An exposed strand edge followed by a run of acidic residues poses a mixed chemical problem. Backbone groups need hydrogen-bond partners, carboxylates are costly to strip of water, and nearby nonpolar side chains call for a close fit. The ASCH domain-containing protein from Geodermatophilus presents such a site, here to a nanobody. All structures and binding effects described come from computational prediction, not experiment.

Target sequence: MHRRYGLRTVALSGVDATGRRQTDHVLEGRKTAVVRPLLNPDGSTDPVERPGELLLAVDHAGRSVAVLRVETAGIAALDGLEEALRRADDPDADGHTAWAQTRRQEWSAAGHPVDGTAPVVWVRFQVIGRDDPETDGEP

Starting nanobody: QVQLVESGGGLVQAGGSLRLSCAASGFTVGQNRMAWYRQAPGKEREWVAAIRAIMGLTKYADSVKGRFTISRDNAKNTVYLQMNSLKPEDTAVYYCYVKRGTKYWGQGTQVTVSA

Folding the sequences together gives this model.
Amino acid sequence: MHRRYGLRTVALSGVDATGRRQTDHVLEGRKTAVVRPLLNPDGSTDPVERPGELLLAVDHAGRSVAVLRVETAGIAALDGLEEALRRADDPDADGHTAWAQTRRQEWSAAGHPVDGTAPVVWVRFQVIGRDDPETDGEP
Amino acid sequence: QVQLVESGGGLVQAGGSLRLSCAASGFTVGQNRMAWYRQAPGKEREWVAAIRAIMGLTKYADSVKGRFTISRDNAKNTVYLQMNSLKPEDTAVYYCYVKRGTKYWGQGTQVTVSA
């Protein structure tokens, strides 16, 4: 589990099914959930996010771009994830199969291969802080 | 309909103090990174200070550290720049700034520091 400024981080370095960055969807209010494998590659688990917990969204360049407040969280099998949660995670995915394939590919590339029966943690959140990446002049 | 309106600029003697205000509308200052920039005659606009949505963390340009303080009042939706120990080289138009996808600037407020 990675922390920054005392907050658990959420690495959103990837893209959605349409090639848009996940952090852009978060900052636009279109992405209101995240999904992660329950098991780490070493077989350990991190605690499930708790209601009211603050999370720090980190983009592809390692920048902290948003503060998220957890509303609800839980565990489900990847294949059993509710459609509403799938849509909250990626509103542009064309159905559950395409959504799950994108997530599994993303996790496999990061060393977390899973199948459809694997337990995943889902987290619904509200964006309570926005630090859109600064590109000019600020060290 | 994001809008930023600076005020509080003026003429002050070296060693003096001023407090700039930036009244914001169309968004919540406490949930966004807010910054001050300044532009002296004949120079490019330069970053001065920022306050982040993330934990209210502040950062300052080296030239103003220890003299300037950025703050905010979320109830008034306003950002401040307290400028102490002012020097002639602080003379500039000061701009309030926010990026929400698009970059938004205020109209600026003139600060003039006389020797």

Numbering is sequential along each chain, not by an antibody scheme. In the starting model, the nanobody's CDR1 loop pairs with the backbone of target Arg130, CDR2 covers target Tyr5 and Val67, and CDR3 meets the acidic stretch. Each step mutates the current lead, initially this starting nanobody.

## Step 1: Positions 33 and 54

Arg33His alters a CDR1 residue that pairs with the backbone of target Arg130 and forms salt bridges to Asp131 and Glu138. Ile54Leu alters a CDR2 residue resting against target Tyr5, Leu56, Ser64, Val67 and Asp131. Together they leave the nanobody a far weaker predicted binder. No reliable bound arrangement emerges. Histidine, shorter and mostly neutral, probably cannot sustain the salt bridges, though leucine may also contribute.

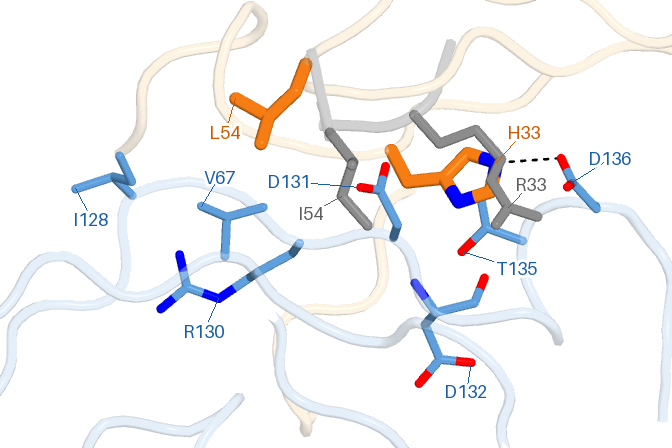
Arg33His and Ile54Leu near target Val67, Arg130 and Asp131, with old side chains gray, new ones orange and target residues blue. These views use one predicted model apiece and draw its polar contacts as dashes; the text goes by what most predictions agree on, which may be fewer bonds.

## Step 2: Positions 33 and 97

Arg33Gln replaces the same salt-bridging arginine, while Tyr97Leu replaces a CDR3 residue hydrogen-bonded to target Glu134. Relative to the current lead, the pair is predicted to disfavor complex formation. Gln33 keeps the backbone pairing but forms no salt bridges, and Leu97 finds no lasting contact. Either loss could be responsible.

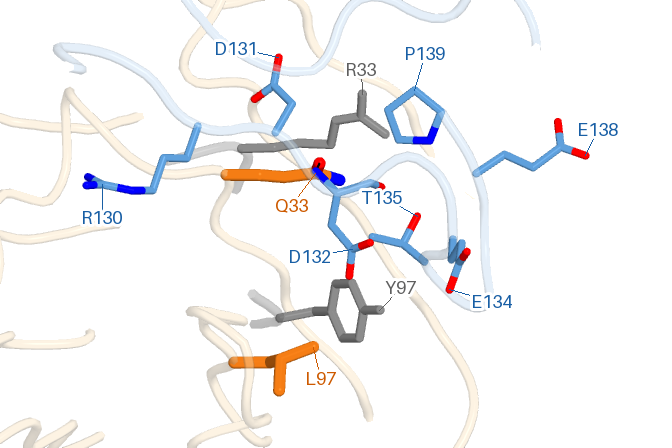
Arg33Gln and Tyr97Leu with target Arg130, Asp131, Glu134 and Glu138.

## Step 3: Positions 54 and 103

Ile54Tyr enlarges the residue lying on target Tyr5 and Val67, and Lys103Phe replaces a CDR3 salt-bridge partner of target Asp136. The computed verdict is that they destabilize binding. The new tyrosine touches target Leu54, Val67 and Ile128 but loses a backbone hydrogen bond to Asp131, while Phe103 has no consistent partner. The altered packing apparently fails to repay the lost polar contacts.

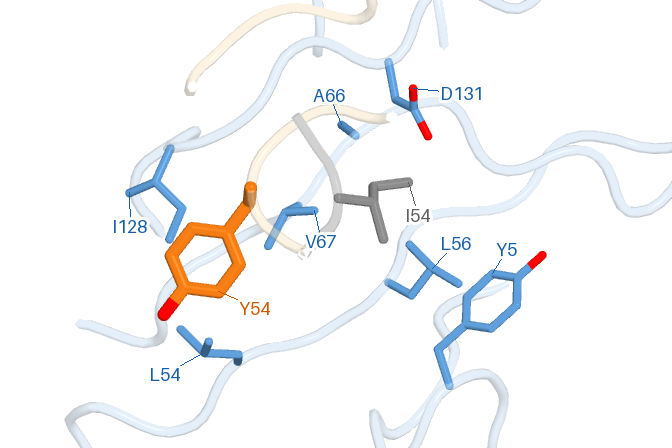
Ile54Tyr among target Tyr5, Leu54, Val67 and Ile128.

## Step 4: Positions 57 and 103

Leu57Ile reshapes a CDR2 contact with target Tyr5, and Lys103Arg changes the cation facing target Asp136. Predicted binding moves in neither direction. Both interactions persist, as might be expected of conservative replacements, and neither mutation is kept.

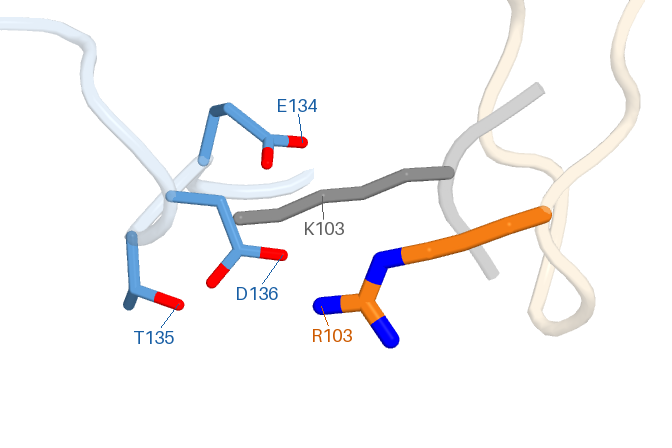
Lys103Arg beside target Glu134, Thr135 and Asp136.

## Step 5: Positions 57 and 101

Leu57Ile, again at target Tyr5, joins Gly101Leu at a CDR3 position that grazes target Asp132. They leave the nanobody an about equally good binder in the model. Ile57 stays on Tyr5 and Leu101 reaches target Glu28, but a hydrocarbon probably gains little against an acidic residue. The lead is unchanged.

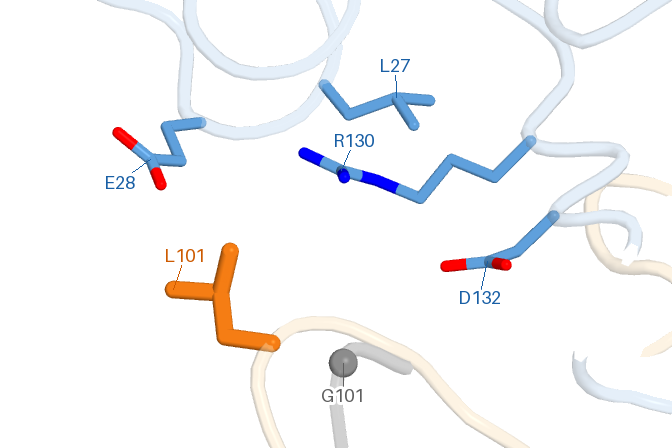
Gly101Leu near target Leu27, Glu28 and Asp132.

## Step 6: Positions 32 and 100

Asn32Glu changes a CDR1 residue that brushes target Arg130, and Arg100Trp removes a CDR3 positive charge near that same arginine. Compared with the lead, they are expected to disfavor association. Glu32 does form a salt bridge to Arg130, but Trp100 lacks a stable contact and binder Lys99 leaves target Asp132. Making the nanobody more negative beside an acidic stretch may outweigh the local gain.

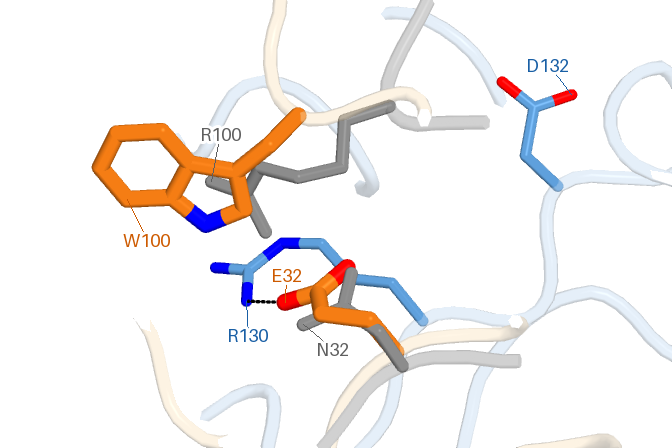
Asn32Glu and Arg100Trp with target Arg130 and Asp132.

## Step 7: Positions 52 and 102

Arg52Gly removes a CDR2 side chain that forms a salt bridge to target Asp131 and a hydrogen bond to the Ser64 backbone. Thr102Gly trims a CDR3 residue with no regular target contact. Predicted binding moves upward, and both mutations enter the lead.

Gly52 scarcely reaches Asp131, but the interface rearranges. Binder Ile54 trades target Tyr5, Leu56 and its hydrogen bond to Asp131 for packing on Ile128 and Gly129, and binder Lys59 gains a salt bridge to target Asp136. Less bulk or more backbone freedom may let CDR2 settle against the strand, although neither glycine can be credited alone.

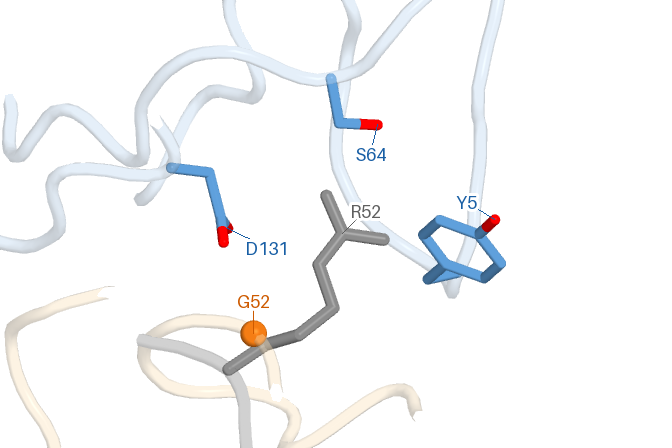
Arg52Gly near target Tyr5, Ser64 and Asp131.

## Step 8: Positions 55 and 99

Met55Leu changes a CDR2 contact with target Tyr5, and Lys99Arg changes a CDR3 residue now salt-bridged to target Asp132 and Glu134. They leave the nanobody a stronger predicted binder, and both are carried forward. Leu55 stays on Tyr5. Arg99 keeps the Asp132 bridge and lies against target Glu134 and Thr135, while binder Ala53 gains packing on target Asp131. The broad guanidinium group may fit this surface better, or leucine may cost less to immobilize than methionine.

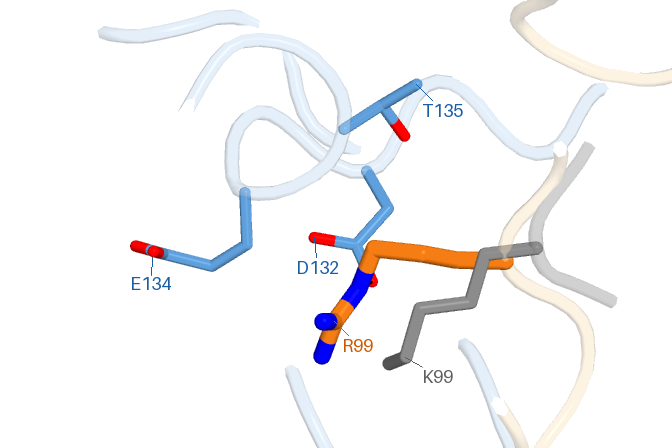
Lys99Arg with target Asp132, Glu134 and Thr135.

## Step 9: Positions 30 and 103

Gly30Ser in CDR1 and Lys103Arg affect residues with no persistent target contact in the current lead. Relative to it, they seem to leave modelled complex formation unaffected and are not kept. Ser30 remains free, and Arg103 gains a salt bridge to target Glu138, whose benefit may be offset by desolvation.

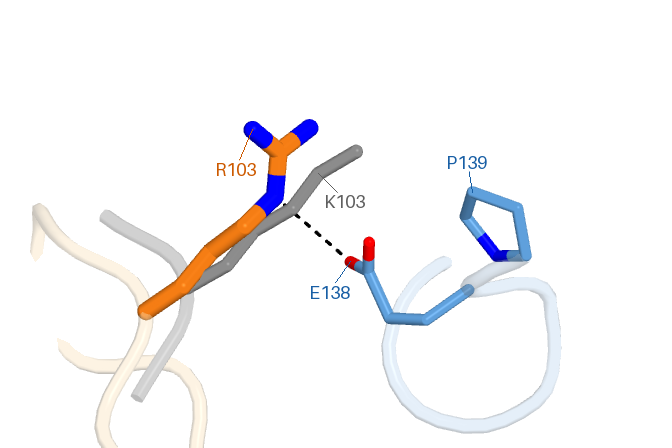
Lys103Arg beside target Glu138 and Pro139.

## Step 10: Positions 31 and 101

Gln31Asp alters a CDR1 residue paired with the backbone of target Arg130, while Gly101Ser alters one now lacking a partner. The computed verdict is neutral, so the lead stands. Ser101 stays unengaged and Asp31 preserves the pairing, presumably because that bond uses only main-chain atoms.

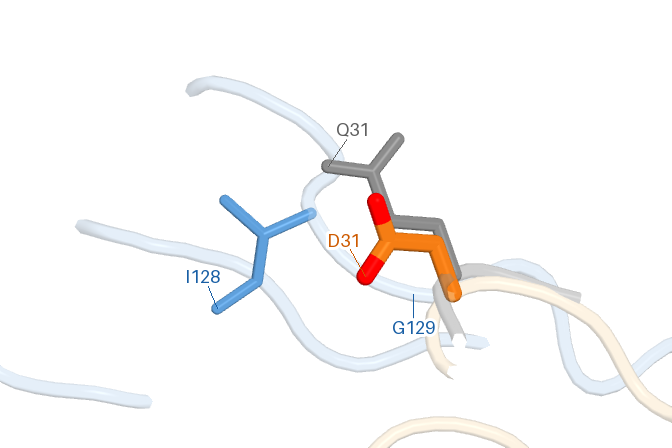
Gln31Asp near target Ile128 and Gly129.

## Step 11: Positions 33 and 97

Arg33Lys replaces the arginine now bridging target Asp131 and Asp136, and Tyr97Asn removes a ring now resting on target Thr135. Predicted binding turns sharply downward, and the model cannot place the nanobody with confidence. Charge alone may not substitute for arginine's hydrogen-bonding geometry, but losing the ring could also be responsible.

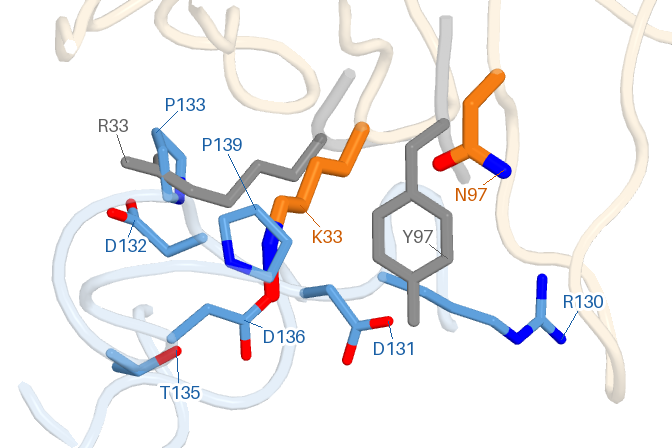
Arg33Lys and Tyr97Asn with target Asp131, Thr135 and Asp136.

## Step 12: Positions 35 and 97

Ala35Val enlarges a CDR1 residue that skims target Thr135, and Tyr97Phe takes the hydroxyl from the ring on that threonine. They leave the nanobody a much weaker binder in the prediction. Both residues keep their contacts, which therefore do not explain the result. Crowding by valine is one possibility.

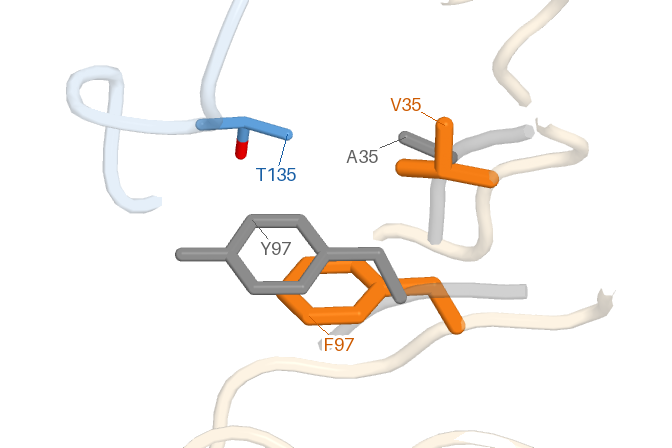
Tyr97Phe and Ala35Val around target Thr135.

## Step 13: Positions 50 and 97

Ala50Asn changes a CDR2 residue in glancing contact with target Asp136, and Tyr97Gln replaces the ring on target Thr135. Against the current lead, they are predicted to disfavor complex formation strongly. Asn50 hydrogen-bonds to target Glu138, but Gln97 disengages and binder Ala53 loses its packing on target Asp131. The new bond seems a poor exchange for that packing.

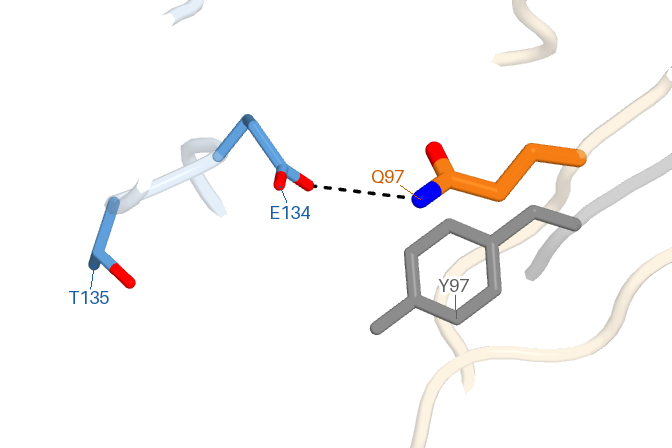
Tyr97Gln beside target Glu134 and Thr135.

## Step 14: Positions 52 and 97

Gly52Ser adds a side chain at the fringe of target Asp131, and Tyr97Met swaps the ring on target Thr135 for a flexible chain. The model judges the pair destabilizing for binding. Both contacts survive, but binder Ala53 again loses its packing on Asp131. Serine may disturb CDR2, or methionine may give less support than a ring.

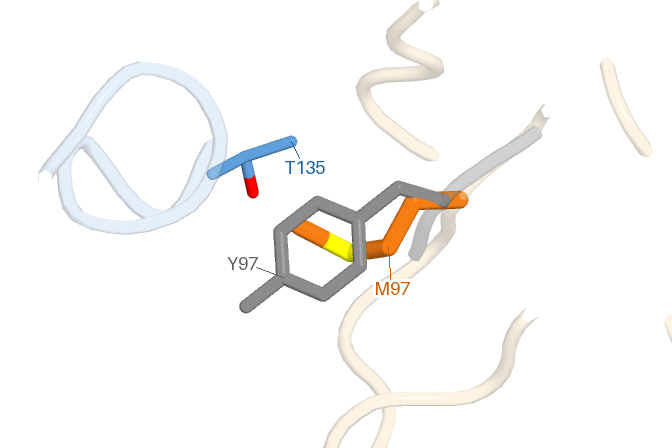
Tyr97Met next to target Thr135.

## Step 15: Positions 97 and 99

Tyr97Leu changes the contact with target Thr135, and Arg99Asn shortens the residue spanning target Asp132, Glu134 and Thr135. The direction of predicted binding is downward. Leu97 still touches Thr135, but Asn99 offers only a hydrogen bond to Asp132, and binder Ala53 no longer packs against target Asp131. Lost charge and reach probably contribute.

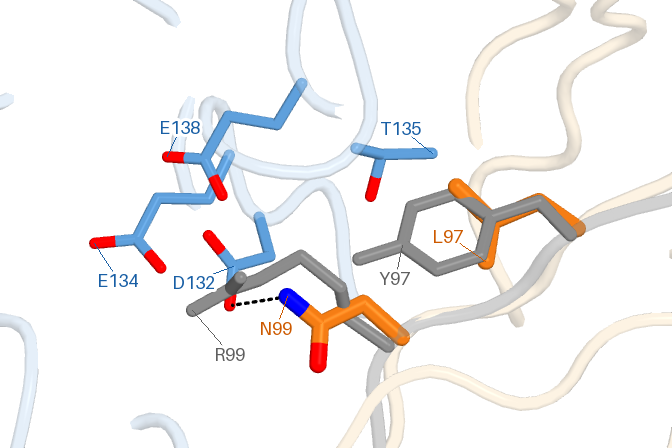
Arg99Asn and Tyr97Leu with target Asp132, Glu134 and Thr135.

## What the site asks of a binder

The best design is the lead from step 8, carrying Arg52Gly, Met55Leu, Lys99Arg and Thr102Gly. It is predicted to bind far better than the start, with a confidently modelled interface.

Final sequence: QVQLVESGGGLVQAGGSLRLSCAASGFTVGQNRMAWYRQAPGKEREWVAAIGAILGLTKYADSVKGRFTISRDNAKNTVYLQMNSLKPEDTAVYYCYVRRGGKYWGQGTQVTVSA

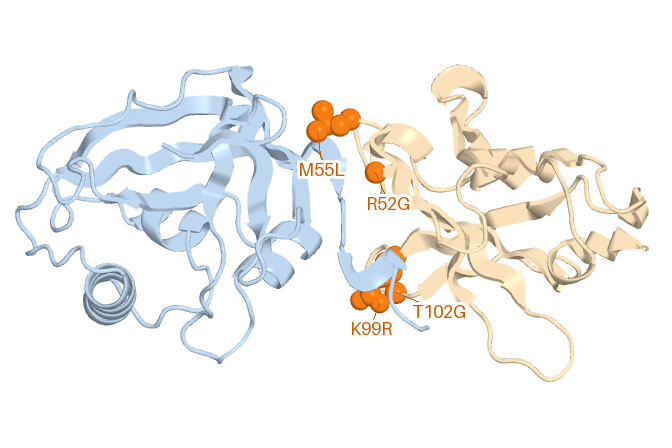
The final complex, with the target pale blue, the nanobody pale orange and side chains that differ from the start as orange spheres.

The predictions favor backbone pairing from binder positions 31 and 33 to target Arg130, supported by cations along the acidic stretch: Arg33 at target Asp131 and Asp136, Lys59 at Asp136, and Arg99 at Asp132. In CDR2 they favor Gly52, tested together with Gly102, followed by aliphatic residues: Ala53 and Ile54 on the target strand, and Leu55 and either leucine or isoleucine at 57 on target Tyr5. The binder's aromatic Tyr37, Trp47 and Tyr97 meet target residues 135 to 137.

They argue against replacing binder Arg33, Ile54 or Tyr97, and more tentatively against enlarging Ala35 or Ala50 or giving up positive charge, although every such mutation comes with a partner that may share the blame. Binder positions 30, 31 and 101 appear tolerant. An added salt bridge or hydrogen bond does not by itself promise better predicted binding, which seems to depend on how the whole interface fits.